Engineer: The target is the anti-adapter protein IraP from Aeromonas. Its site is a largely helical surface, with a hydrophobic middle and charged residues around it. The binder is a 76-residue minibinder that presents two helices.

Target sequence: MRKADNKIIAVIEGMASAAQQQQNDAVLLLHALKAASAIVEGMRGEEARELEQLIDASISVTMRTLDHSVISRNELHEATLNIGVLLQNQQVRINDRDITHDHRQ

Starting binder: MSEEKRELLAHLRERRALMDRIEEIFIRIIDFLAREAGESGSPEAEEQRERVRRTFARIDRTFDRRERFLEREIAA

This is the structural model for those sequences.
């Protein structure tokens, strides 16, 4: 568990070291997202499945930013908005689970 | 052309917004892993969140510099 966390963090910190190159940030991000996907895939529960959906959406748009065919500004905007909606929906579900547990006094 | 630079600037802003969403995802992943380990409030989980924030802050500064450069060129 702690080893998996350190892997994700180490890859992200490697991104910061390479950020001045600009061209490598998407590759490093893909590696971090794929590592996160592998970890979450092995876990159970609704939250794990929600995180998988978020990770998959992020991999999809990140891969398109690496493609030599330029992702359009509108496509990028729509993909970013979609991820935002998924994040908000997850937050609502997280809040609802917390409230439900509080009622079990 | 300044039109070309305006389009590049708009594209950079959209990529910056995407980075904000992805940072949020990584924070959610850390929160989930910490809860599964029974470590939600631990100093270790908070350190992991802070490392993510610092990393994306460094990325964000790179976008900001590129945007500021383009804004000056468009205004000239």
């Amino acid at each position: 568990m702690r080893k998996a966390d350190n892997k994700i963090i180490a890859v992200i910190e490697g991104m910061a070291s390479a950020a001045q190159q600009q061209q490598n940030d998407a590759v490093l991000l893909l590696h971090a997202l794929k590592a996160a996907s592998a970890i979450v895939e092995g876990m159970r529960g609704e939250e794990a499945r929600e995180l998988e959906q978020l990770i998959d959406a992020s991999i999809s748009v990140t891969m398109r930013t690496l493609d030599h065919s330029v992702i359009s500004r509108n496509e990028l905007h729509e993909a970013t908005l979609n991820i935002g909606v998924l994040l908000q929906n997850q937050q609502v579900r997280i809040n609802d689970r917390d409230i439900t547990h509080d009622h079990r006094q | 052309m300044s039109e070309e630079k305006r389009e590049l600037l708009a594209h950079l802003r959209e990529r910056r917004a995407l980075m904000d969403r992805i940072e949020e995802i990584f924070i959610r992943i850390i929160d989930f892993l910490a809860r599964e380990a029974g470590e939600s409030g631990s100093p270790e989980a908070e350190e992991q969140r802070e490392r993510v924030r610092r990393t994306f802050a460094r990325i964000d500064r790179t976008f900001d510099r590129r945007e500021r450069f383009l804004e000056r060129e468009i205004a000239a």

Analyst: All the structures and binding outcomes here are computed, not measured. Each variant puts mutations into the best binder so far, the incumbent, and is compared with it.

Engineer: What do I30V and L33E, both in helix 1, do?

Analyst: Predicted binding is improved, and both carry forward. Binder L33 lies against target D5, I39 and M43, whereas E33 keeps only M43; position 30 stays marginal. Elsewhere, binder H11 gains a hydrogen bond to the backbone of target R73. That may help, but the local contacts don't explain the gain.

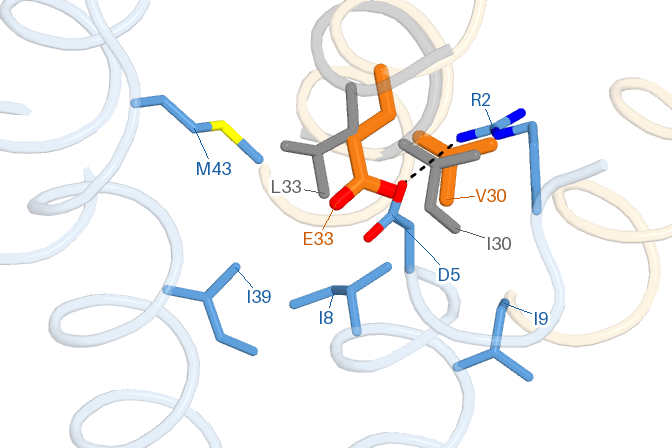
L33E and I30V near target I8, I9, I39 and M43, with old side chains gray, new ones orange and target residues blue. Dashes in these pictures mark polar contacts in a single prediction; the text follows the consensus of the predictions, so the two can differ.

Engineer: How about E14A with F32I, in the same helix?

Analyst: That variant ranks far lower. Binder E14 rests on target R73, L76 and H77 and hydrogen-bonds to H77; alanine retains only L76. Isoleucine at 32 loses the phenylalanine's contacts with target A48 and L51. Both replacements seem too short for their sites.

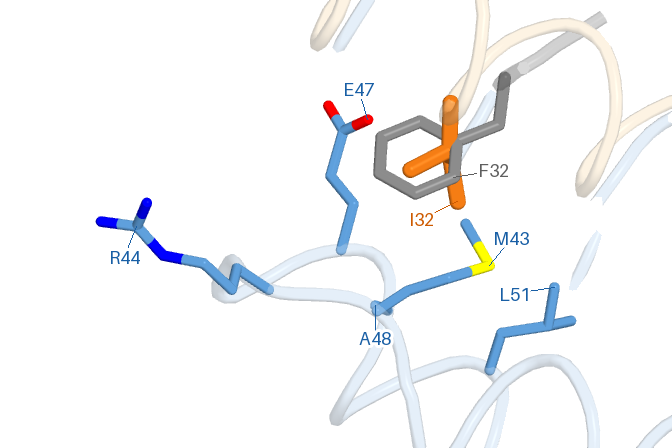
F32I beside target M43, E47, A48 and L51.

Engineer: And L18K in helix 1 with R66Y in helix 2?

Analyst: Predicted binding is greatly reduced, with no reliable bound arrangement. In the incumbent, L18 meets target V61 and R66 forms a salt bridge with target D25. Putting charge against a hydrophobic residue and removing a charge pair could each be costly.

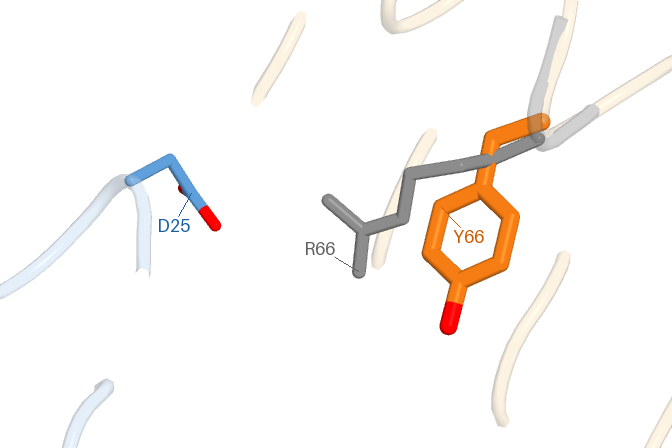
R66Y near target D25, with the variant overlaid on the incumbent's pose.

Engineer: What about I25V in helix 1 and E39R in the loop?

Analyst: The calculation strongly disfavors them. Valine keeps target L54 and adds L87, while position 39 goes from grazing the target to no lasting contact. Binder I22, F26 and I29 lose some hydrophobic packing as other contacts form, so the cause is unclear.

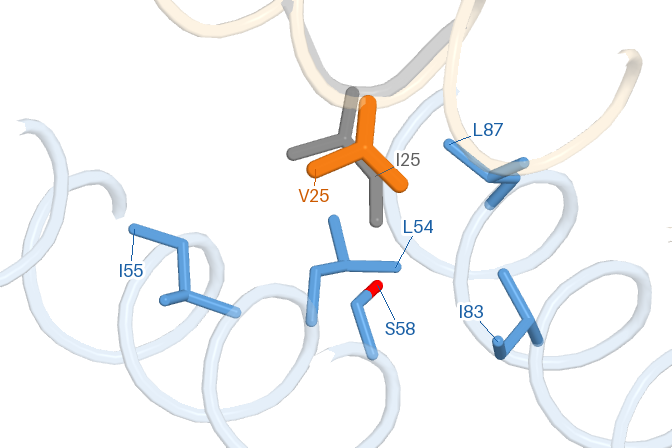
I25V among target L54, I55 and L87.

Engineer: Take I22T and D31N in helix 1, with I59L in helix 2.

Analyst: This underperforms badly in silico. Threonine keeps target L29 and L33 but loses S58; position 31 stays off the interface, and 59 still meets target M15. Binder E7 and H11 also lose their polar links to target R73. A hydroxyl among leucines may be unfavorable, though nothing isolates it.

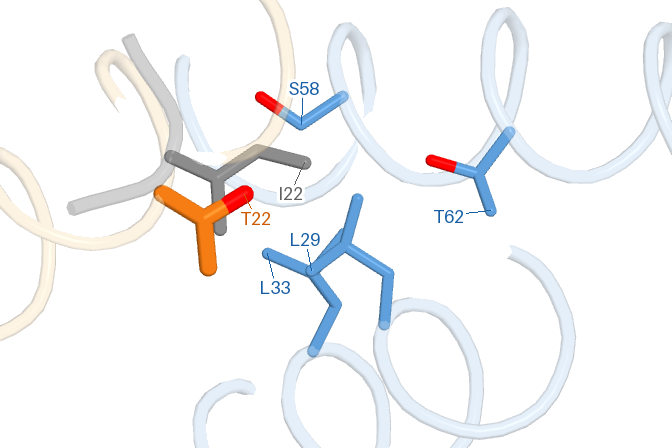
I22T with target L29, L33, S58 and T62.

Engineer: What happens with R28Q, A34W and R35D in helix 1?

Analyst: They rank far lower, and the binder's placement becomes uncertain. Incumbent R28 hydrogen-bonds to target Q90, Q91 and the L87 backbone, R35 pairs with target E47, and A34 has no stable contact. Glutamine has less reach than arginine, and aspartate would probably repel E47.

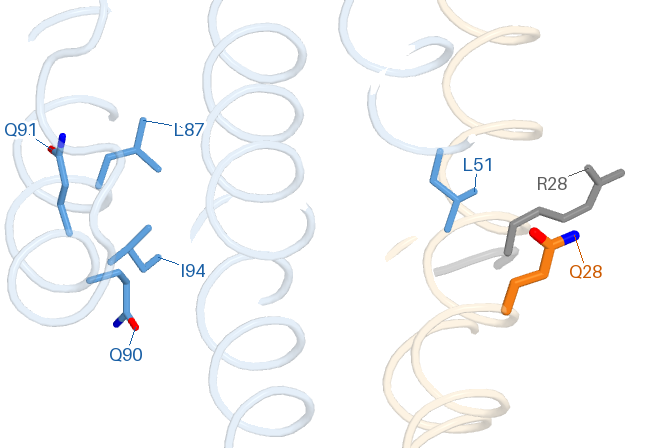
R28Q near target L87, Q90 and Q91.

Engineer: And I25F, R28S and R35L along that helix?

Analyst: Predicted binding drops sharply, again without a trustworthy pose. Phenylalanine may crowd the spot where binder I25 meets target L54. Serine is probably too short to replace R28's hydrogen bonds, and leucine cannot form a salt bridge with target E47.

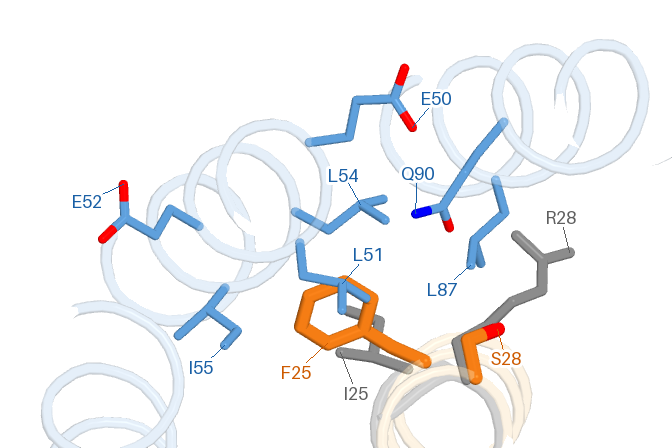
I25F and R28S superimposed on the incumbent's pose, near target L51, L54, L87 and Q90.

Engineer: How do F26V and R35K in helix 1 fare with Q48N in helix 2?

Analyst: They are heavily disfavored. Lysine preserves the bridge to target E47, and asparagine still touches target I9. Binder F26, however, spans target I8, I12, A32 and A36, while valine reaches only I12. Losing the ring is the likeliest cause, although helix 2 also sheds contacts.

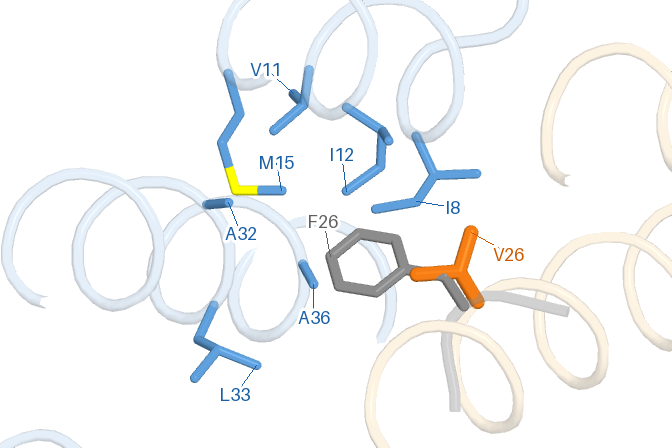
F26V amid target I8, I12, A32 and A36.

Engineer: What of R15G, E33R and R35S, all in helix 1?

Analyst: The variant falls far below the incumbent and has no dependable docking position. It removes the arginines that pair with target D25 and E47, and reverses the charge beside target M43. Glycine may also loosen the helix. These effects can't be separated.

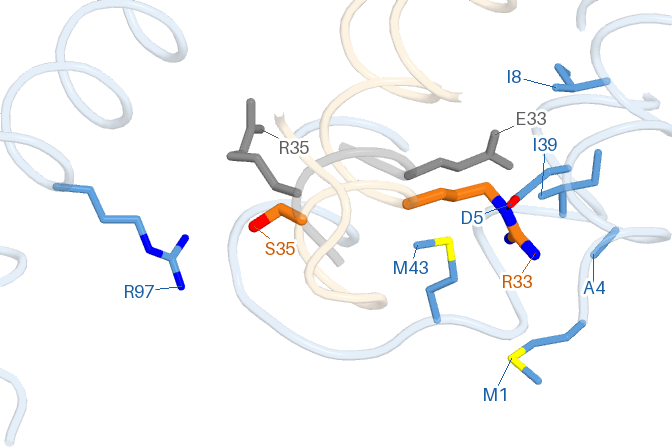
E33R and R35S with target D5, I8, I39 and M43.

Engineer: How about M19S and R21A in helix 1, plus T62Q in helix 2?

Analyst: This outperforms the incumbent in silico, so all three carry forward. Position 19 only skims target L29 before and after, alanine gives up most of R21's packing on target I83 and L87, and Q62 newly brushes target Q22, Q23 and D25. Binder F26 trades target I12 for V11 and M15, while binder R51 picks up I12. The gain may come from that resettling, with no single mutation earning the credit.

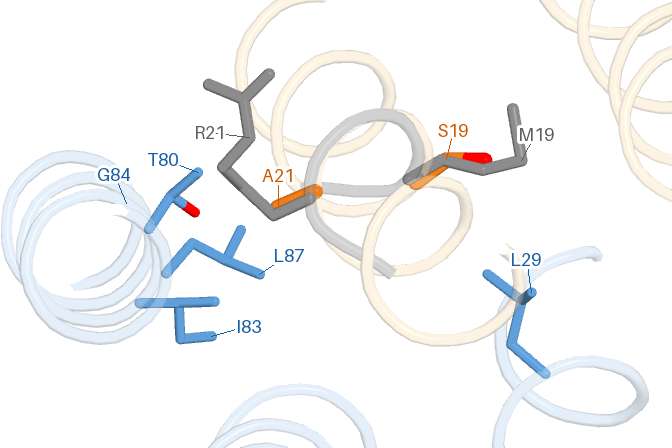
R21A and M19S near target L29, I83 and L87.

Engineer: What about E14D in helix 1, with R58V and I59A in helix 2?

Analyst: Predicted binding is much reduced. Aspartate keeps the hydrogen bond to target H77 but loses R73. Valine gives up R58's hydrogen bond to the target A16 backbone and its packing against A19 and Q20, and alanine at 59 leaves target L28. Lost reach plausibly matters on both helices.

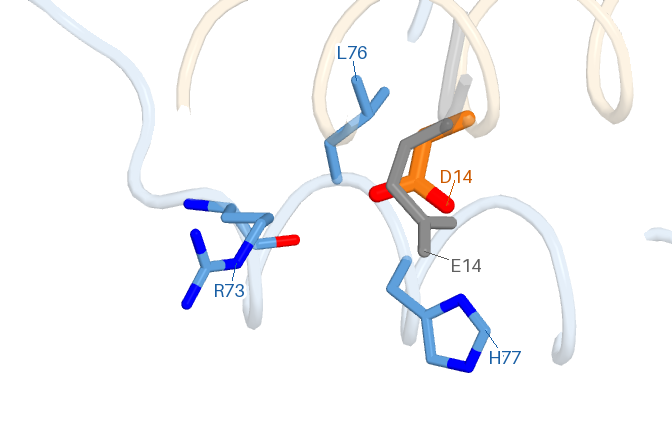
E14D beside target R73, L76 and H77.

Engineer: And R51H with I59K, both in helix 2?

Analyst: That pair ranks far lower. Histidine touches target I9 and E13 but lacks R51's salt bridge to E13. Lysine moves from target L28 to L29 and bridges to target D25, while binder R15 loses its own bridge there. The new charge pair thus seems only to displace an existing one.

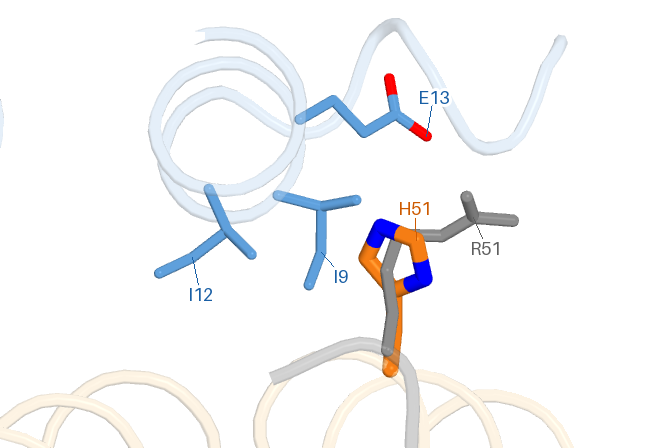
R51H with target I9, I12 and E13.

Engineer: What does E14A do alongside Q48I in helix 2?

Analyst: The variant ranks lower. Alanine again loses target R73 and H77, keeping L76. Isoleucine retains the glutamine's contact with target I9 and adds D5, apparently too little to compensate.

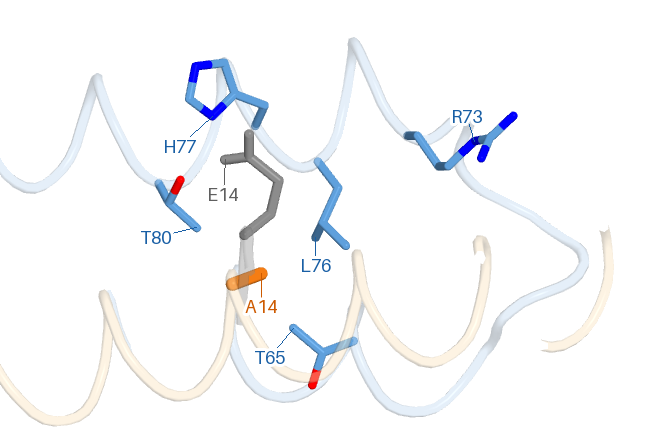
E14A near target R73, L76, H77 and T80.

Engineer: Consider H11M and I25Q in helix 1, with F63W in helix 2.

Analyst: The calculation strongly disfavors them and yields no convincing complex. Methionine cannot reproduce H11's hydrogen bond to the target I71 backbone, glutamine brings a polar group toward target L54, and tryptophan adds bulk by target D25. Any of these could contribute.

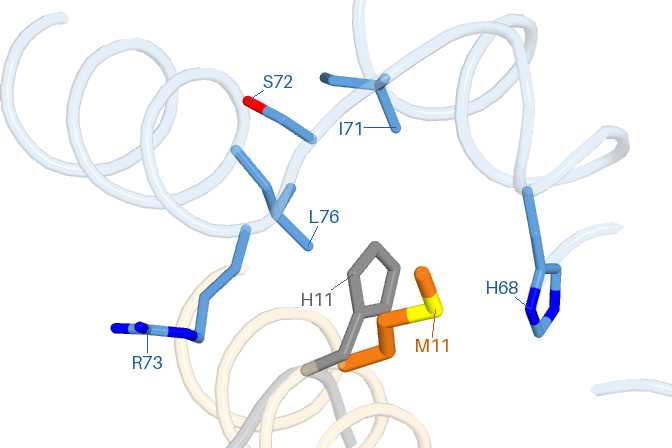
H11M placed on the incumbent's pose, near target H68, I71 and R73.

Engineer: What if F63W comes with E14A and F32V?

Analyst: It underperforms by a wide margin in silico. Tryptophan keeps target D25 and adds L29, but A14 loses target R73 and H77, and V32 loses target A48. Both variants that combine E14A with a smaller residue at 32 fall further than the one retaining F32, which suggests the ring matters.

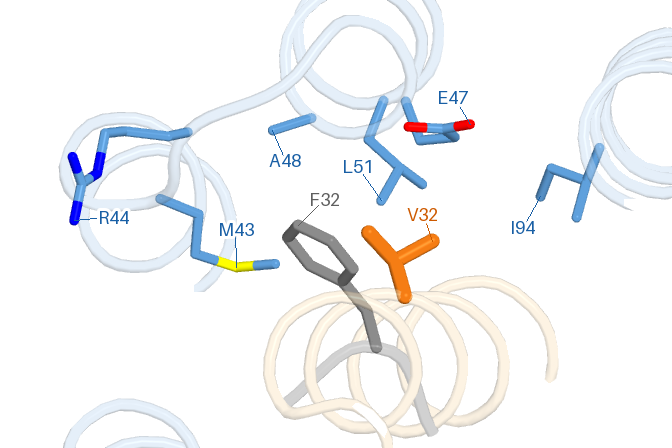
F32V against target M43, E47, A48 and L51.

Engineer: How do E7N, H11L and E24Q in helix 1 compare?

Analyst: Predicted binding is reduced. Asparagine replaces a salt bridge to target R73 with a hydrogen bond. Leucine drops the bond to the target I71 backbone and meets T65 instead, while Q24 stays on target L87. Binder R28 also loses its hold on L87. Weaker polar anchoring may outweigh the contacts gained elsewhere.

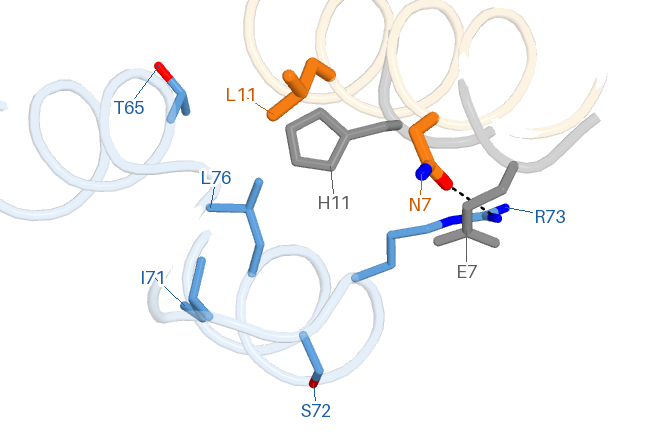
H11L and E7N with target T65, I71 and R73.

Engineer: And E33D in helix 1 with R51E in helix 2?

Analyst: They are disfavored by the calculation. Aspartate exchanges packing on target I8 and M43 for a hydrogen bond to target N6. Binder E51 still touches target I12, but puts negative charge near target E13, probably turning an attraction into a repulsion.

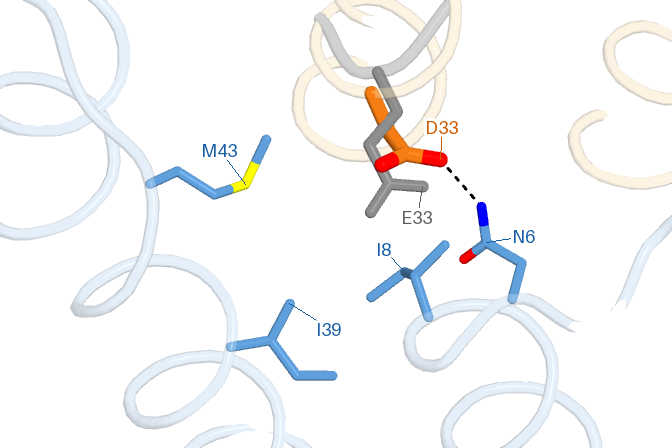
E33D near target N6, I8, I39 and M43.

Engineer: What about Q48W and F56Y in helix 2?

Analyst: This variant ranks far lower. Tryptophan extends from target I9 to M1, D5 and N6, but tyrosine leaves F56's partners, target M15 and L29, for I12. Binder F26 also loses target V11 and M15. Extra contact at the edge seems not to repay disturbed packing in the middle.

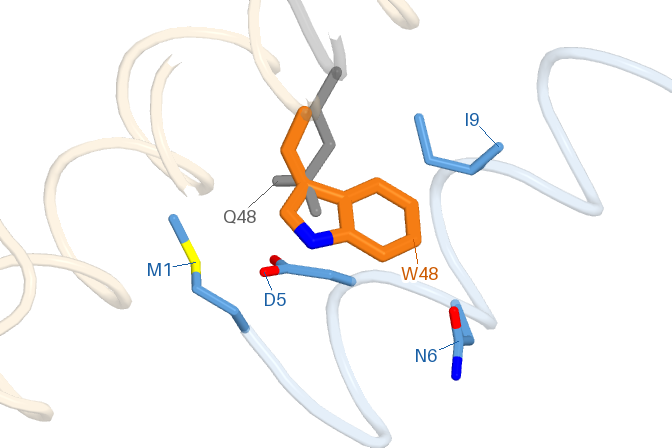
Q48W beside target M1, D5, N6 and I9.

Engineer: Which design is best overall?

Analyst: The one carrying M19S, R21A, I30V, L33E and T62Q. It ranks far above the start, and its interface is predicted with confidence.

Final binder: MSEEKRELLAHLRERRALSDAIEEIFIRIVDFEAREAGESGSPEAEEQRERVRRTFARIDRQFDRRERFLEREIAA

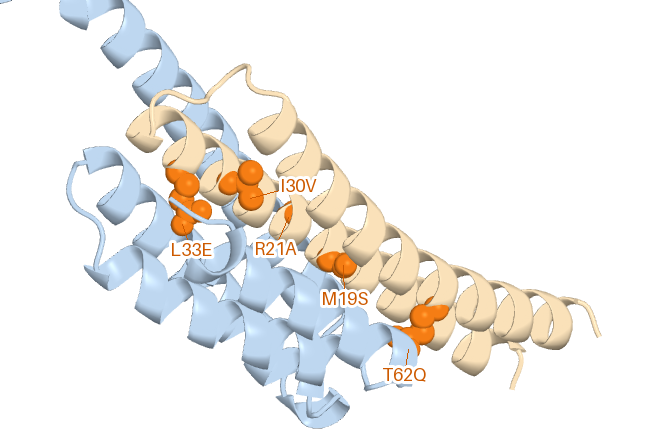
The whole final complex, with the target pale blue, the binder pale orange and side chains that differ from the start as orange spheres.

Engineer: So what does this target want from a binder?

Analyst: Since the mutations come in groups, each position's role is an inference. The predictions favor a hydrophobic stripe on binder helix 1: aliphatic L18, I22, I25 and I29, with aromatic F26 by target V11 and M15 and aromatic F32 by target A48 and L51. Binder F56 and I59 extend that packing from helix 2.

Around it, they favor complementary charges: binder E7 for target R73, R15 and R66 for target D25, R35 for target E47, and R51 for target E13. Binder H11, E14, R28 and R58 have the reach to supply hydrogen bonds. Small residues are tolerated at binder positions 19, 21 and 30, as is glutamate at 33.

The predictions disfavor variants that shrink the aromatic rings, put polar groups into the stripe, resize I25, or shorten or reverse the charged anchors, even when new contacts appear elsewhere.